The target is urease accessory protein UreD.

Target sequence: MSLAEQIEQQQDDAGWSAHLQLRFVQRDGVTRLGAWKHFGPLLVQRPFYPEGAPCHVYVLHPPGGIVAGDRLELDIHLEPGSHALLTMPGASKFYRSIGPTARLAQRFHLAAGSTLEWLPQDSIFFSGARASLASRFTLEPGARLLAWETLCLGRPVMHERFDHGALDSLLHIELPDEVGLHERLRLEGGHLGKLGGHPLLATFCAAPANQAVLEQVRPLLDELGNPAGATLLGSLLVIRVLDHDNQHLQRTLQRLWHVLRPAILGLPACPPRIWAT

Starting minibinder: MKWKKIKAKAIKEGDDNFVELDEESKKEFGDSPLIFINDLPKEKEVEVEINSKGLITSIVKIN

Predicted complex (target, then binder):
């Protein structure tokens, strides 16, 4: 079946479904990917270990794009003491919709003493895209989190503005004995005033953080010409960056990770090779 | 850069959420801060942390 036929069929149907479920288990000081399940075009490459104990995984979506009515679900479970770093080789692209909403749900459960690094590529919403995103991170006592999300409205590199479409994005971060973060961002095409007219928003969340970590991060953000800031909510550090240049934003996130990974995880930064491509 | 915790009032205009700063805070930070939180309770007092660029990264408390 040709790509053109696949696109036409998807617009006639309610869209495609994909589900990826991963479970990470620590054995003898090394984290392994246990039994995993997938349906549809969400899958992973074989895990690898460039720094020994943490399990590195690339999450893949081979079709390269998310069309109207698609439903993608990602369920990640870290068992006690496990440490996984997940990233992607490329951006997630949400195509124009004539009506149906594409839905992406991501759920991460971090058992006691586990560590998640969720460091995906950008989510790019073409003008006219209609998307509903839901991300939930649930941390048990002693769990540690480094996670970012980059939303790109339109294609700035193509001089395309997000003049049409809609985005509804939900972010929940649940910490033991703390309020956490519970946030919803709703945007309509042509109305980016909530972002000060910037097409790019990154959110970088890290836990457990403290005042000393906040003080390491704020000077980096203060040196930026674009709006950026960080706030400490109990032990949850929340960083926001508004930008108009995808590469500049990615470099900013990677610089922040170089500071936060040692400060929160006690590990030197070991950048995934795929970020350089 | 200077960060302060201040009290402010949540305001909703259409689908947009704002915080209204008191007059002294407006002199320091401006009168139209950027905010990312969309589901503020109307006319509730909130506590925010704001920087000299007028950016509120998150609401730290709803009173």
């Amino acid at each position: 079946m040709s790509l053109a036929e696949q696109i036409e069929q998807q617009q006639d149907d309610a869209g495609w479904s994909a589900h990826l479920q991963l479970r990470f288990v620590q054995r003898d000081g090394v984290t392994r990917l246990g039994a995993w399940k997938h349906f549809g075009p969400l899958l992973v490459q074989r895990p690898f270990y460039p720094e020994g104990a943490p399990c590195h995984v690339y999450v893949l979506h081979p079709p390269g794009g998310i069309v109207a009515g698609d439903r993608l679900e990602l369920d990640i479970h870290l068992e006690p003491g496990s440490h996984a770093l997940l990233t992607m080789p490329g951006a997630s692209k949400f195509y124009r919709s004539i009506g149906p909403t594409a839905r992406l749900a991501q759920r991460f459960h971090l058992a006691a003493g586990s560590t998640l690094e969720w460091l995906p590529q950008d989510s790019i919403f073409f003008s006219g895209a209609r998307a509903s995103l839901a991300s939930r991170f649930t941390l048990e006592p002693g769990a540690r989190l480094l996670a970012w999300e980059t939303l790109c409205l339109g294609r700035p590199v193509m001089h395309e503005r997000f003049d049409h479409g809609a985005l509804d994005s939900l972010l929940h971060i649940e910490l033991p004995d703390e309020v956490g973060l519970h946030e919803r961002l709703r945007l309509e095409g042509g109305h980016l005033g909530k972002l000060g007219g910037h097409p790019l928003l990154a959110t970088f969340c890290a836990a457990p953080a403290n005042q000393a970590v906040l003080e390491q991060v704020r000077p980096l953000l203060d040196e930026l010409g674009n709006p950026a800031g960080a706030t400490l909510l109990g032990s949850l550090l929340v960083i926001r960056v508004l930008d108009h240049d995808n590469q500049h934003l990615q470099r900013t996130l990677q610089r922040l990770w170089h500071v936060l990974r040692p400060a929160i995880l006690g590990l030197p930064a070991c950048p995934p090779r795929i970020w350089a491509t | 850069m200077k960060w302060k915790k201040i009290k402010a009032k949540a305001i909703k205009e259409g689908d947009d959420n704002f915080v209204e700063l008191d007059e002294e805070s407006k002199k320091e930070f401006g009168d139209s801060p950027l905010i990312f939180i969309n589901d503020l309770p109307k006319e509730k007092e909130v506590e925010v942390e704001i920087n000299s660029k007028g950016l509120i990264t998150s609401i730290v408390k709803i009173n």

Every structure and every verdict on binding here is predicted, not measured.

Problem: What happens when a binder loop changes from I to Q at position 37?

Solution: The substitution is computed to be favorable. The starting design has no reliable placement on UreD, whereas the mutant settles with Q37 grazing the target's L181, H182 and E183. A polar amide may suit this partly polar strand better than a branched hydrocarbon. This mutant becomes the baseline, the design to beat.

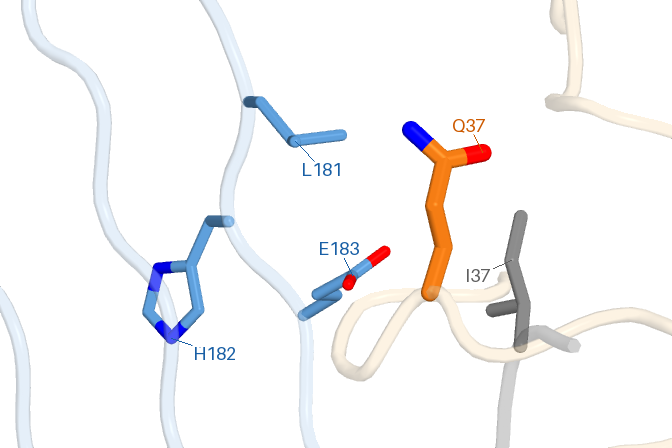
I to Q at position 37, with the old side chain gray, the new one orange, and target residues L181, H182 and E183 blue. In every panel, a dashed line is a polar contact in that particular model; a bond that most other predictions lack is treated as absent in the text.

Problem: How does the baseline respond to Q to L at position 37, together with V to E at position 60 in its fourth strand?

Solution: The pair is computed to be strongly unfavorable. Q37 lightly touches the target around E183, and V60 brushes the target's T231 and L233, but the mutant cannot be placed with confidence. Losing the amide or putting a charge near a leucine could be responsible.

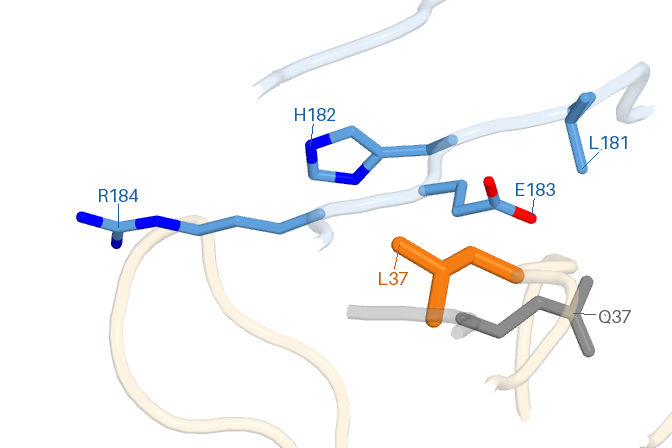
Q to L at position 37, beside target residues L181 to R184.

Problem: Does the fourth strand benefit from G in place of I, that is, I to G at position 59?

Solution: No, this is computed to be unfavorable. I59 only grazes the target's L233, yet the binding arrangement becomes uncertain without it. So faint a contact explains little; glycine may instead loosen the binder's own strand.

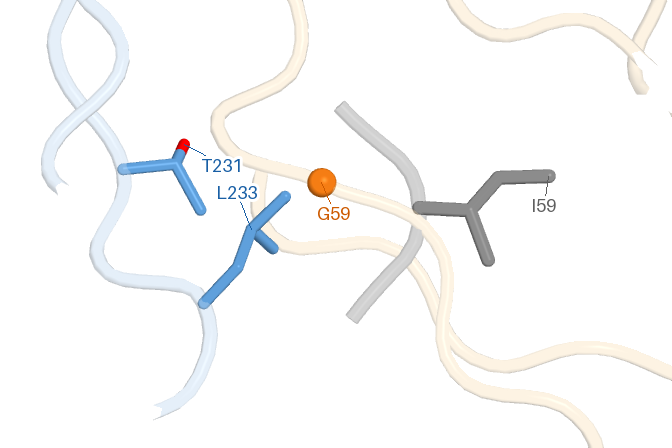
I to G at position 59, overlaid on the baseline pose near target residues T231 and L233.

Problem: What follows from Q to K at position 37 with N to T at position 51, in the third strand?

Solution: A strongly unfavorable result is computed. In the baseline, N51 hydrogen bonds to the backbone of the target's A228, while Q37 skims the strand around the target's H182. The mutant replaces both amides and has no dependable pose, so their separate effects are unresolved.

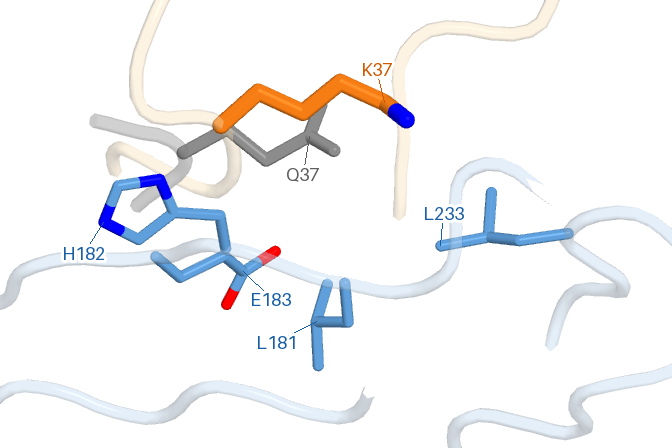
Q to K at position 37, with target residues L181, H182, E183 and L233.

Problem: Suppose the second strand takes D to T at position 16, alongside Q to I at position 37. Which way does the prediction move?

Solution: The mutant is computed to be unfavorable. It gives up the salt bridge from D16 to the target's K194, restores the starting isoleucine, and no longer docks convincingly. The reversal at position 37 probably contributes, given the first mutant, but the salt bridge's share is unknown.

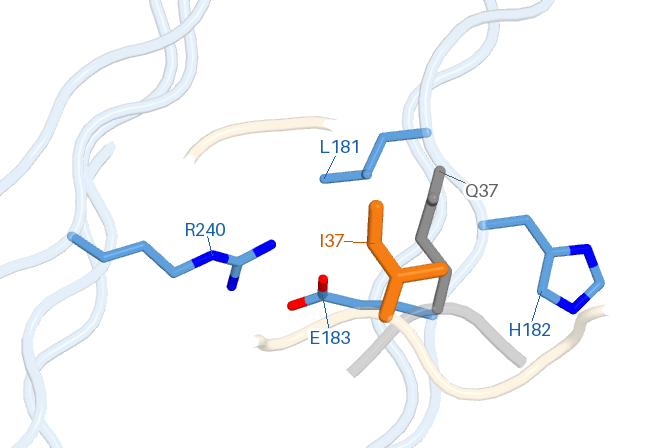
Q to I at position 37, laid onto the baseline pose with target residues L181, H182, E183 and R240.

Problem: What does a charge reversal in a binder loop, K to E at position 53, do?

Solution: On its own, it is computed to be highly unfavorable. K53 hydrogen bonds to the target backbone at L224 and N226 and rests against P227; with E53, no clear pose emerges. Lysine can donate hydrogen bonds to backbone carbonyls and glutamate cannot, which plausibly explains the loss.

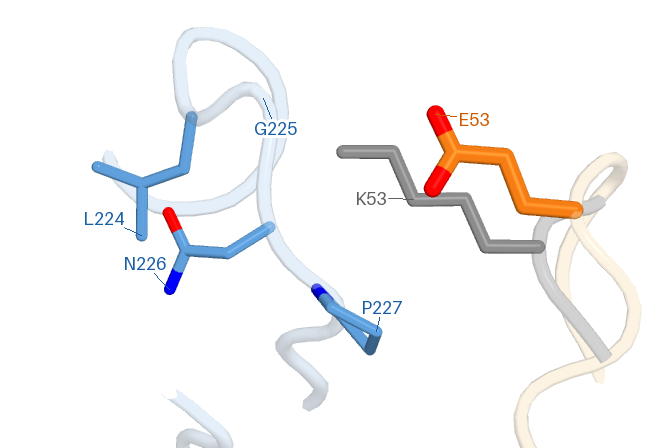
K to E at position 53, superimposed on the baseline pose beside the target loop from L224 to P227.

Problem: And if K to E at position 53 comes with L to A at position 55, in the same loop?

Solution: This too is computed to be highly unfavorable. Besides removing the lysine's hydrogen bonds, it trims a leucine that lies against the target's A228, and the placement is again unreliable. Since E53 is so costly alone, little can be concluded about A55.

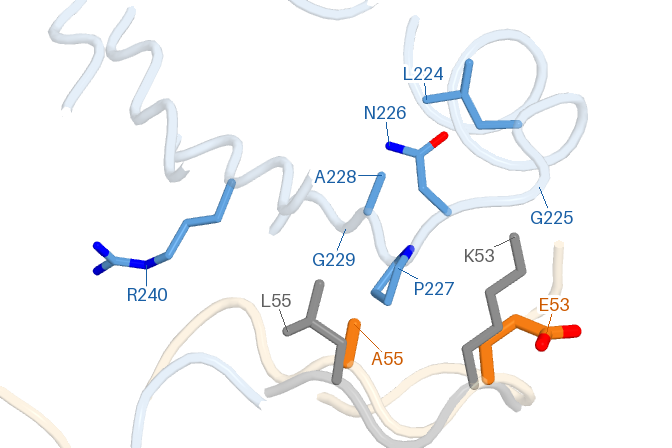
K to E at position 53 and L to A at position 55, overlaid on the baseline pose near target residues L224 to G229 and R240.

Problem: How does E to M at position 49, in the third strand, fare with K to S at position 53?

Solution: Together they are computed to be very unfavorable. Methionine cannot keep the salt bridge between E49 and the target's R218, and serine is probably too short to reach the backbone that K53 holds. Either loss might account for the mutant's uncertain position.

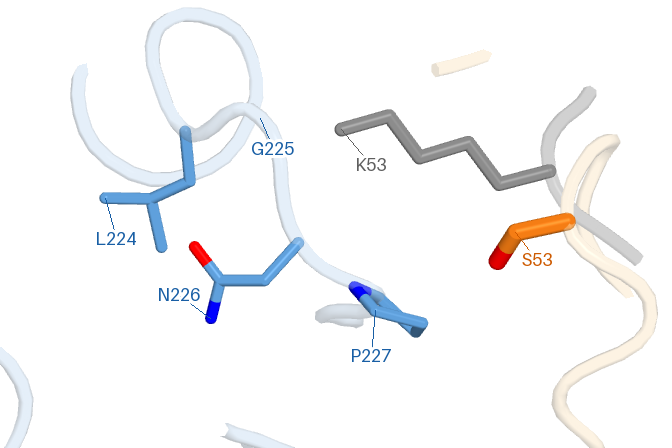
K to S at position 53, with target residues L224, G225, N226 and P227.

Problem: What about two substitutions that stay polar, Q to S at position 37 and E to Q at position 49?

Solution: The computed effect is strongly unfavorable, with no trustworthy pose. S37 has less reach toward the target's E183, and Q49 keeps glutamate's shape without the charge that pairs with the target's R218. Polarity alone seems insufficient at one or both positions.

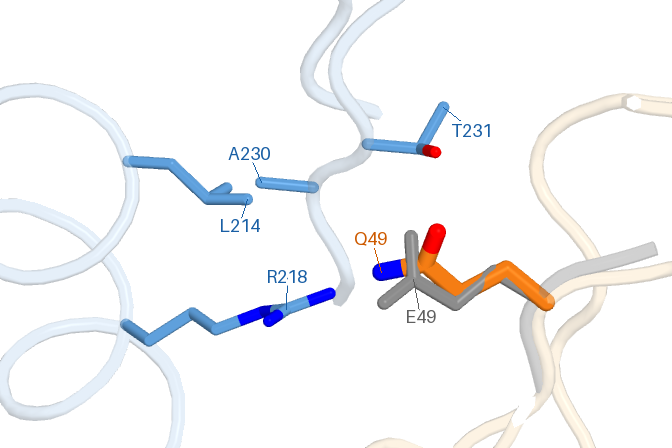
E to Q at position 49, among target residues L214, R218, A230 and T231.

Problem: In the first strand, what comes of W to Y at position 3 and K to R at position 5?

Solution: This mutant is computed to be strongly favorable. W3 lies against the target's R218, G229 and A230; Y3 keeps the packing on R218 and G229 and hydrogen bonds to the A230 backbone. K5 has no lasting partner, whereas R5 hydrogen bonds to the backbone of the target's L232. Both new side chains appear suited to exposed strand backbone, though neither is tested alone.

Elsewhere, binder N38 gains a backbone-to-backbone hydrogen bond with the target's R184, binder D39 leans on that same arginine, and binder E49 packs against the target's T231. Both substitutions join Q37 in the baseline.

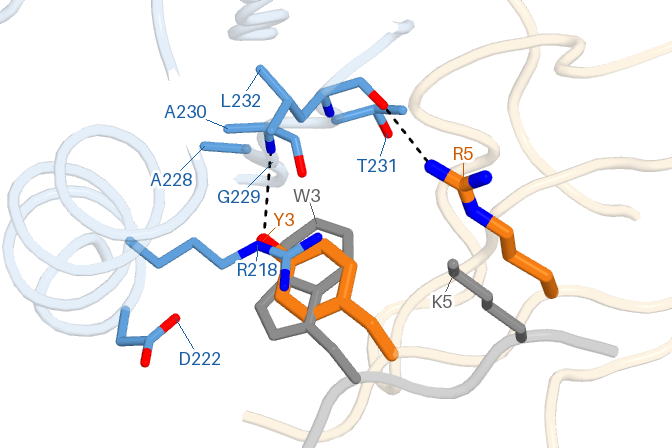
W to Y at position 3 and K to R at position 5, with target residues R218, D222 and A228 to L232.

Problem: Does anything change with N to T at position 17, in the second strand, and S to D at position 52, in a loop?

Solution: Yes, the pair is computed to be favorable, and both enter the baseline. N17 grazes the target's K194, but T17 makes no persistent contact, nor does either residue at position 52. Binder V60 even loses its packing on the target's L233. The contacts do not explain the gain, though threonine's preference for strands might help the fold.

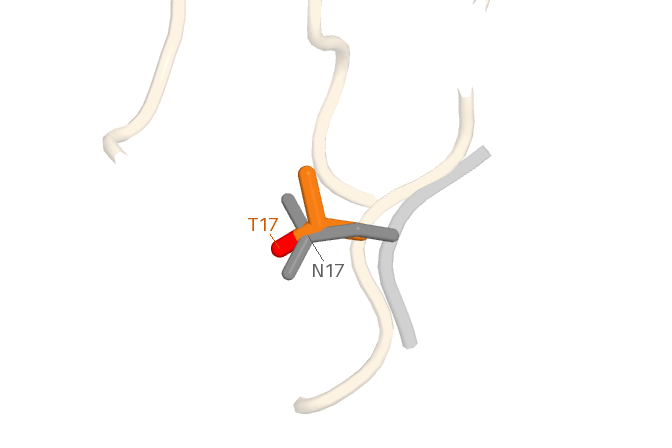
N to T at position 17, with no target residue close enough to be drawn.

Problem: What does N to T at position 51 do by itself?

Solution: It is computed to be unfavorable. The hydrogen bond from N51 to the target's A228 backbone gives way to glancing contact with A228 and G229. Hydrogen bonds from binder D15 to target R186 and from binder K53 to target N226 also disappear, although binder L55 gains packing on target P227. Threonine may lack the reach of the amide.

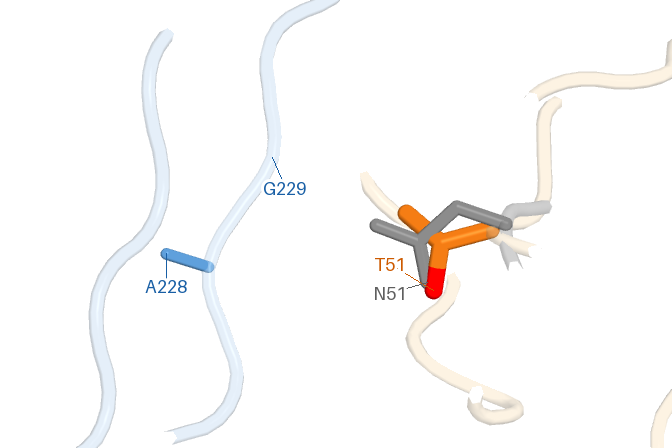
N to T at position 51, beside target residues A228 and G229.

Problem: Take E to K at position 49 and, in the fourth strand, T to A at position 57. What is the result?

Solution: The combination is computed to be very unfavorable. In the baseline, E49 pairs with the target's R218, both E49 and T57 hydrogen bond to the target's T231, and T57 sits against the target's G229 and A230. The mutant has no settled pose, perhaps because lysine repels the arginine, alanine lacks the hydroxyl, or both.

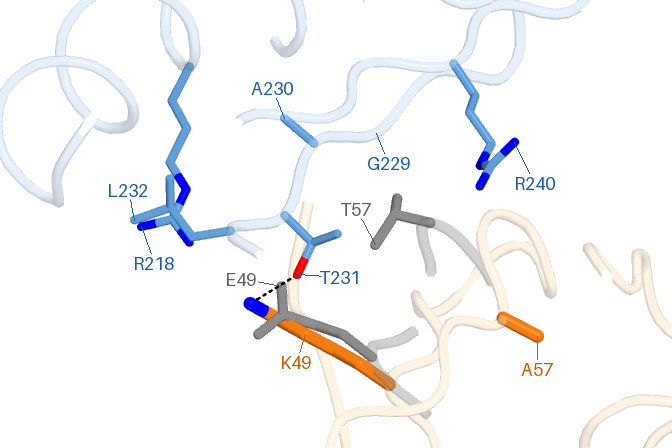
E to K at position 49 and T to A at position 57, with target residues R218, G229 to L232 and R240.

Problem: How do more hydrophobic side chains fare, with R to M at position 5 and, in a loop, D to W at position 39?

Solution: They are computed to be strongly unfavorable. M5 cannot replace arginine's hydrogen bond to the target's L232 backbone and finds no steady partner, while W39 rests on the target's R184 as D39 does. Packing is also lost between binder N38 and target L185 and R186, and between binder T57 and target A230. The missing bond may matter, or the bulky tryptophan may disturb its loop.

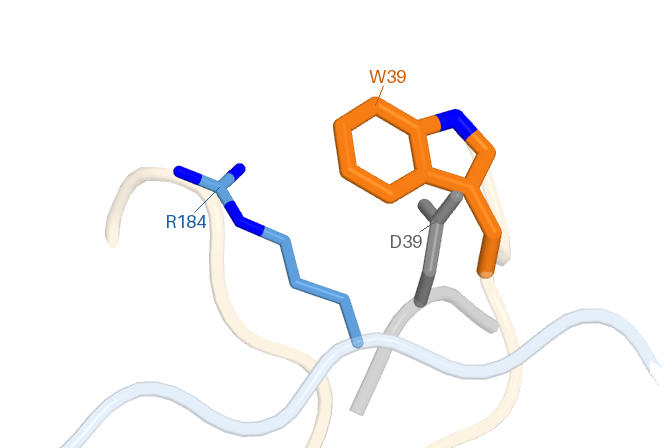
D to W at position 39 beside target residue R184, with the baseline binder laid onto the mutant's pose.

Problem: What if E to D at position 43 accompanies N to T at position 51, both in the third strand?

Solution: The outcome is computed to be roughly neutral, and the baseline stays. Neither acid at position 43 holds a contact with the target. T51 again trades the hydrogen bond to the target's A228 for a light touch, binder K53 loses target N226, and binder L55 gains target P227. These contacts do not show why the pair is tolerated when T51 alone is unfavorable.

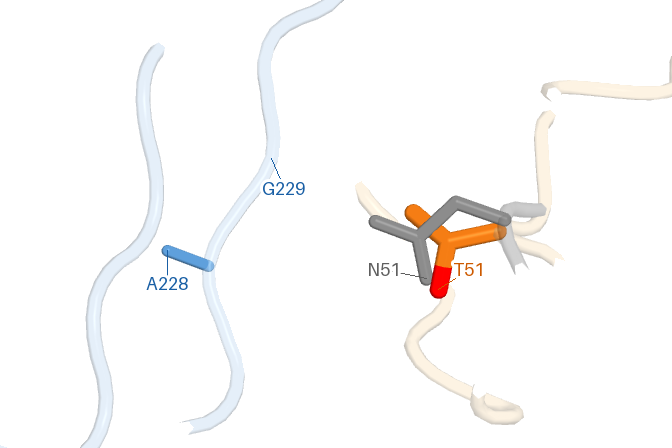
N to T at position 51 in the double mutant, with target residues A228 and G229.

The best design carries W to Y at position 3, K to R at position 5, N to T at position 17, I to Q at position 37 and S to D at position 52. It is computed to be far more favorable than the start, with a confidently predicted interface.

Final sequence: MKYKRIKAKAIKEGDDTFVELDEESKKEFGDSPLIFQNDLPKEKEVEVEINDKGLITSIVKIN

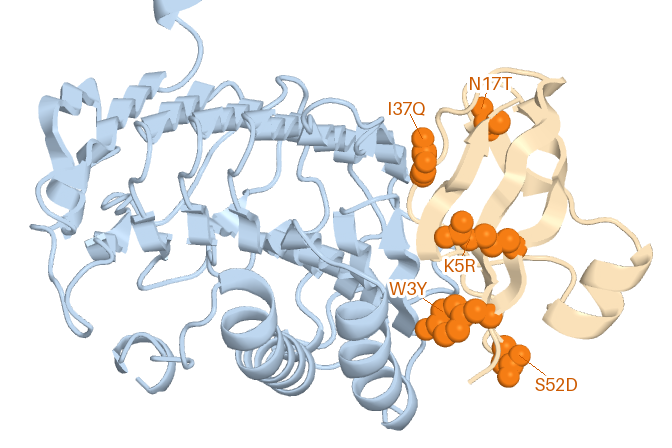
The whole final complex, with the target pale blue, the binder pale orange and the side chains that differ from the start as orange spheres.

What, then, does UreD want from a binder? Along the target stretch from L224 to L232, the predictions favor side chains that can donate hydrogen bonds to backbone: lysine at binder position 53, asparagine at 51, and tyrosine at 3 together with arginine at 5. K53 has the clearest support, while the evidence for N51 is mixed. They also favor an acid at 49 facing the target's R218 and a small hydroxyl side chain at 57 beside the target's T231, although these are only changed in double mutants.

On the target strand from L181 to R186, glutamine is the preferred residue among those tried at binder position 37, and its neighbor N38 pairs backbone to backbone with the target's R184. Binder D16 offers an acid to the target's K194. Binder L34 and F36 supply hydrophobic packing around the target's L195, L201 and L242, a modelled role that no substitution tests. T17 and D52 are favored as a pair, without steady target contact.

The predictions argue against an acid at binder position 53, glycine at 59 and a return to isoleucine at 37. With less certainty, they also discourage removing the negative charge at 49 or making positions 5 and 39 hydrophobic together.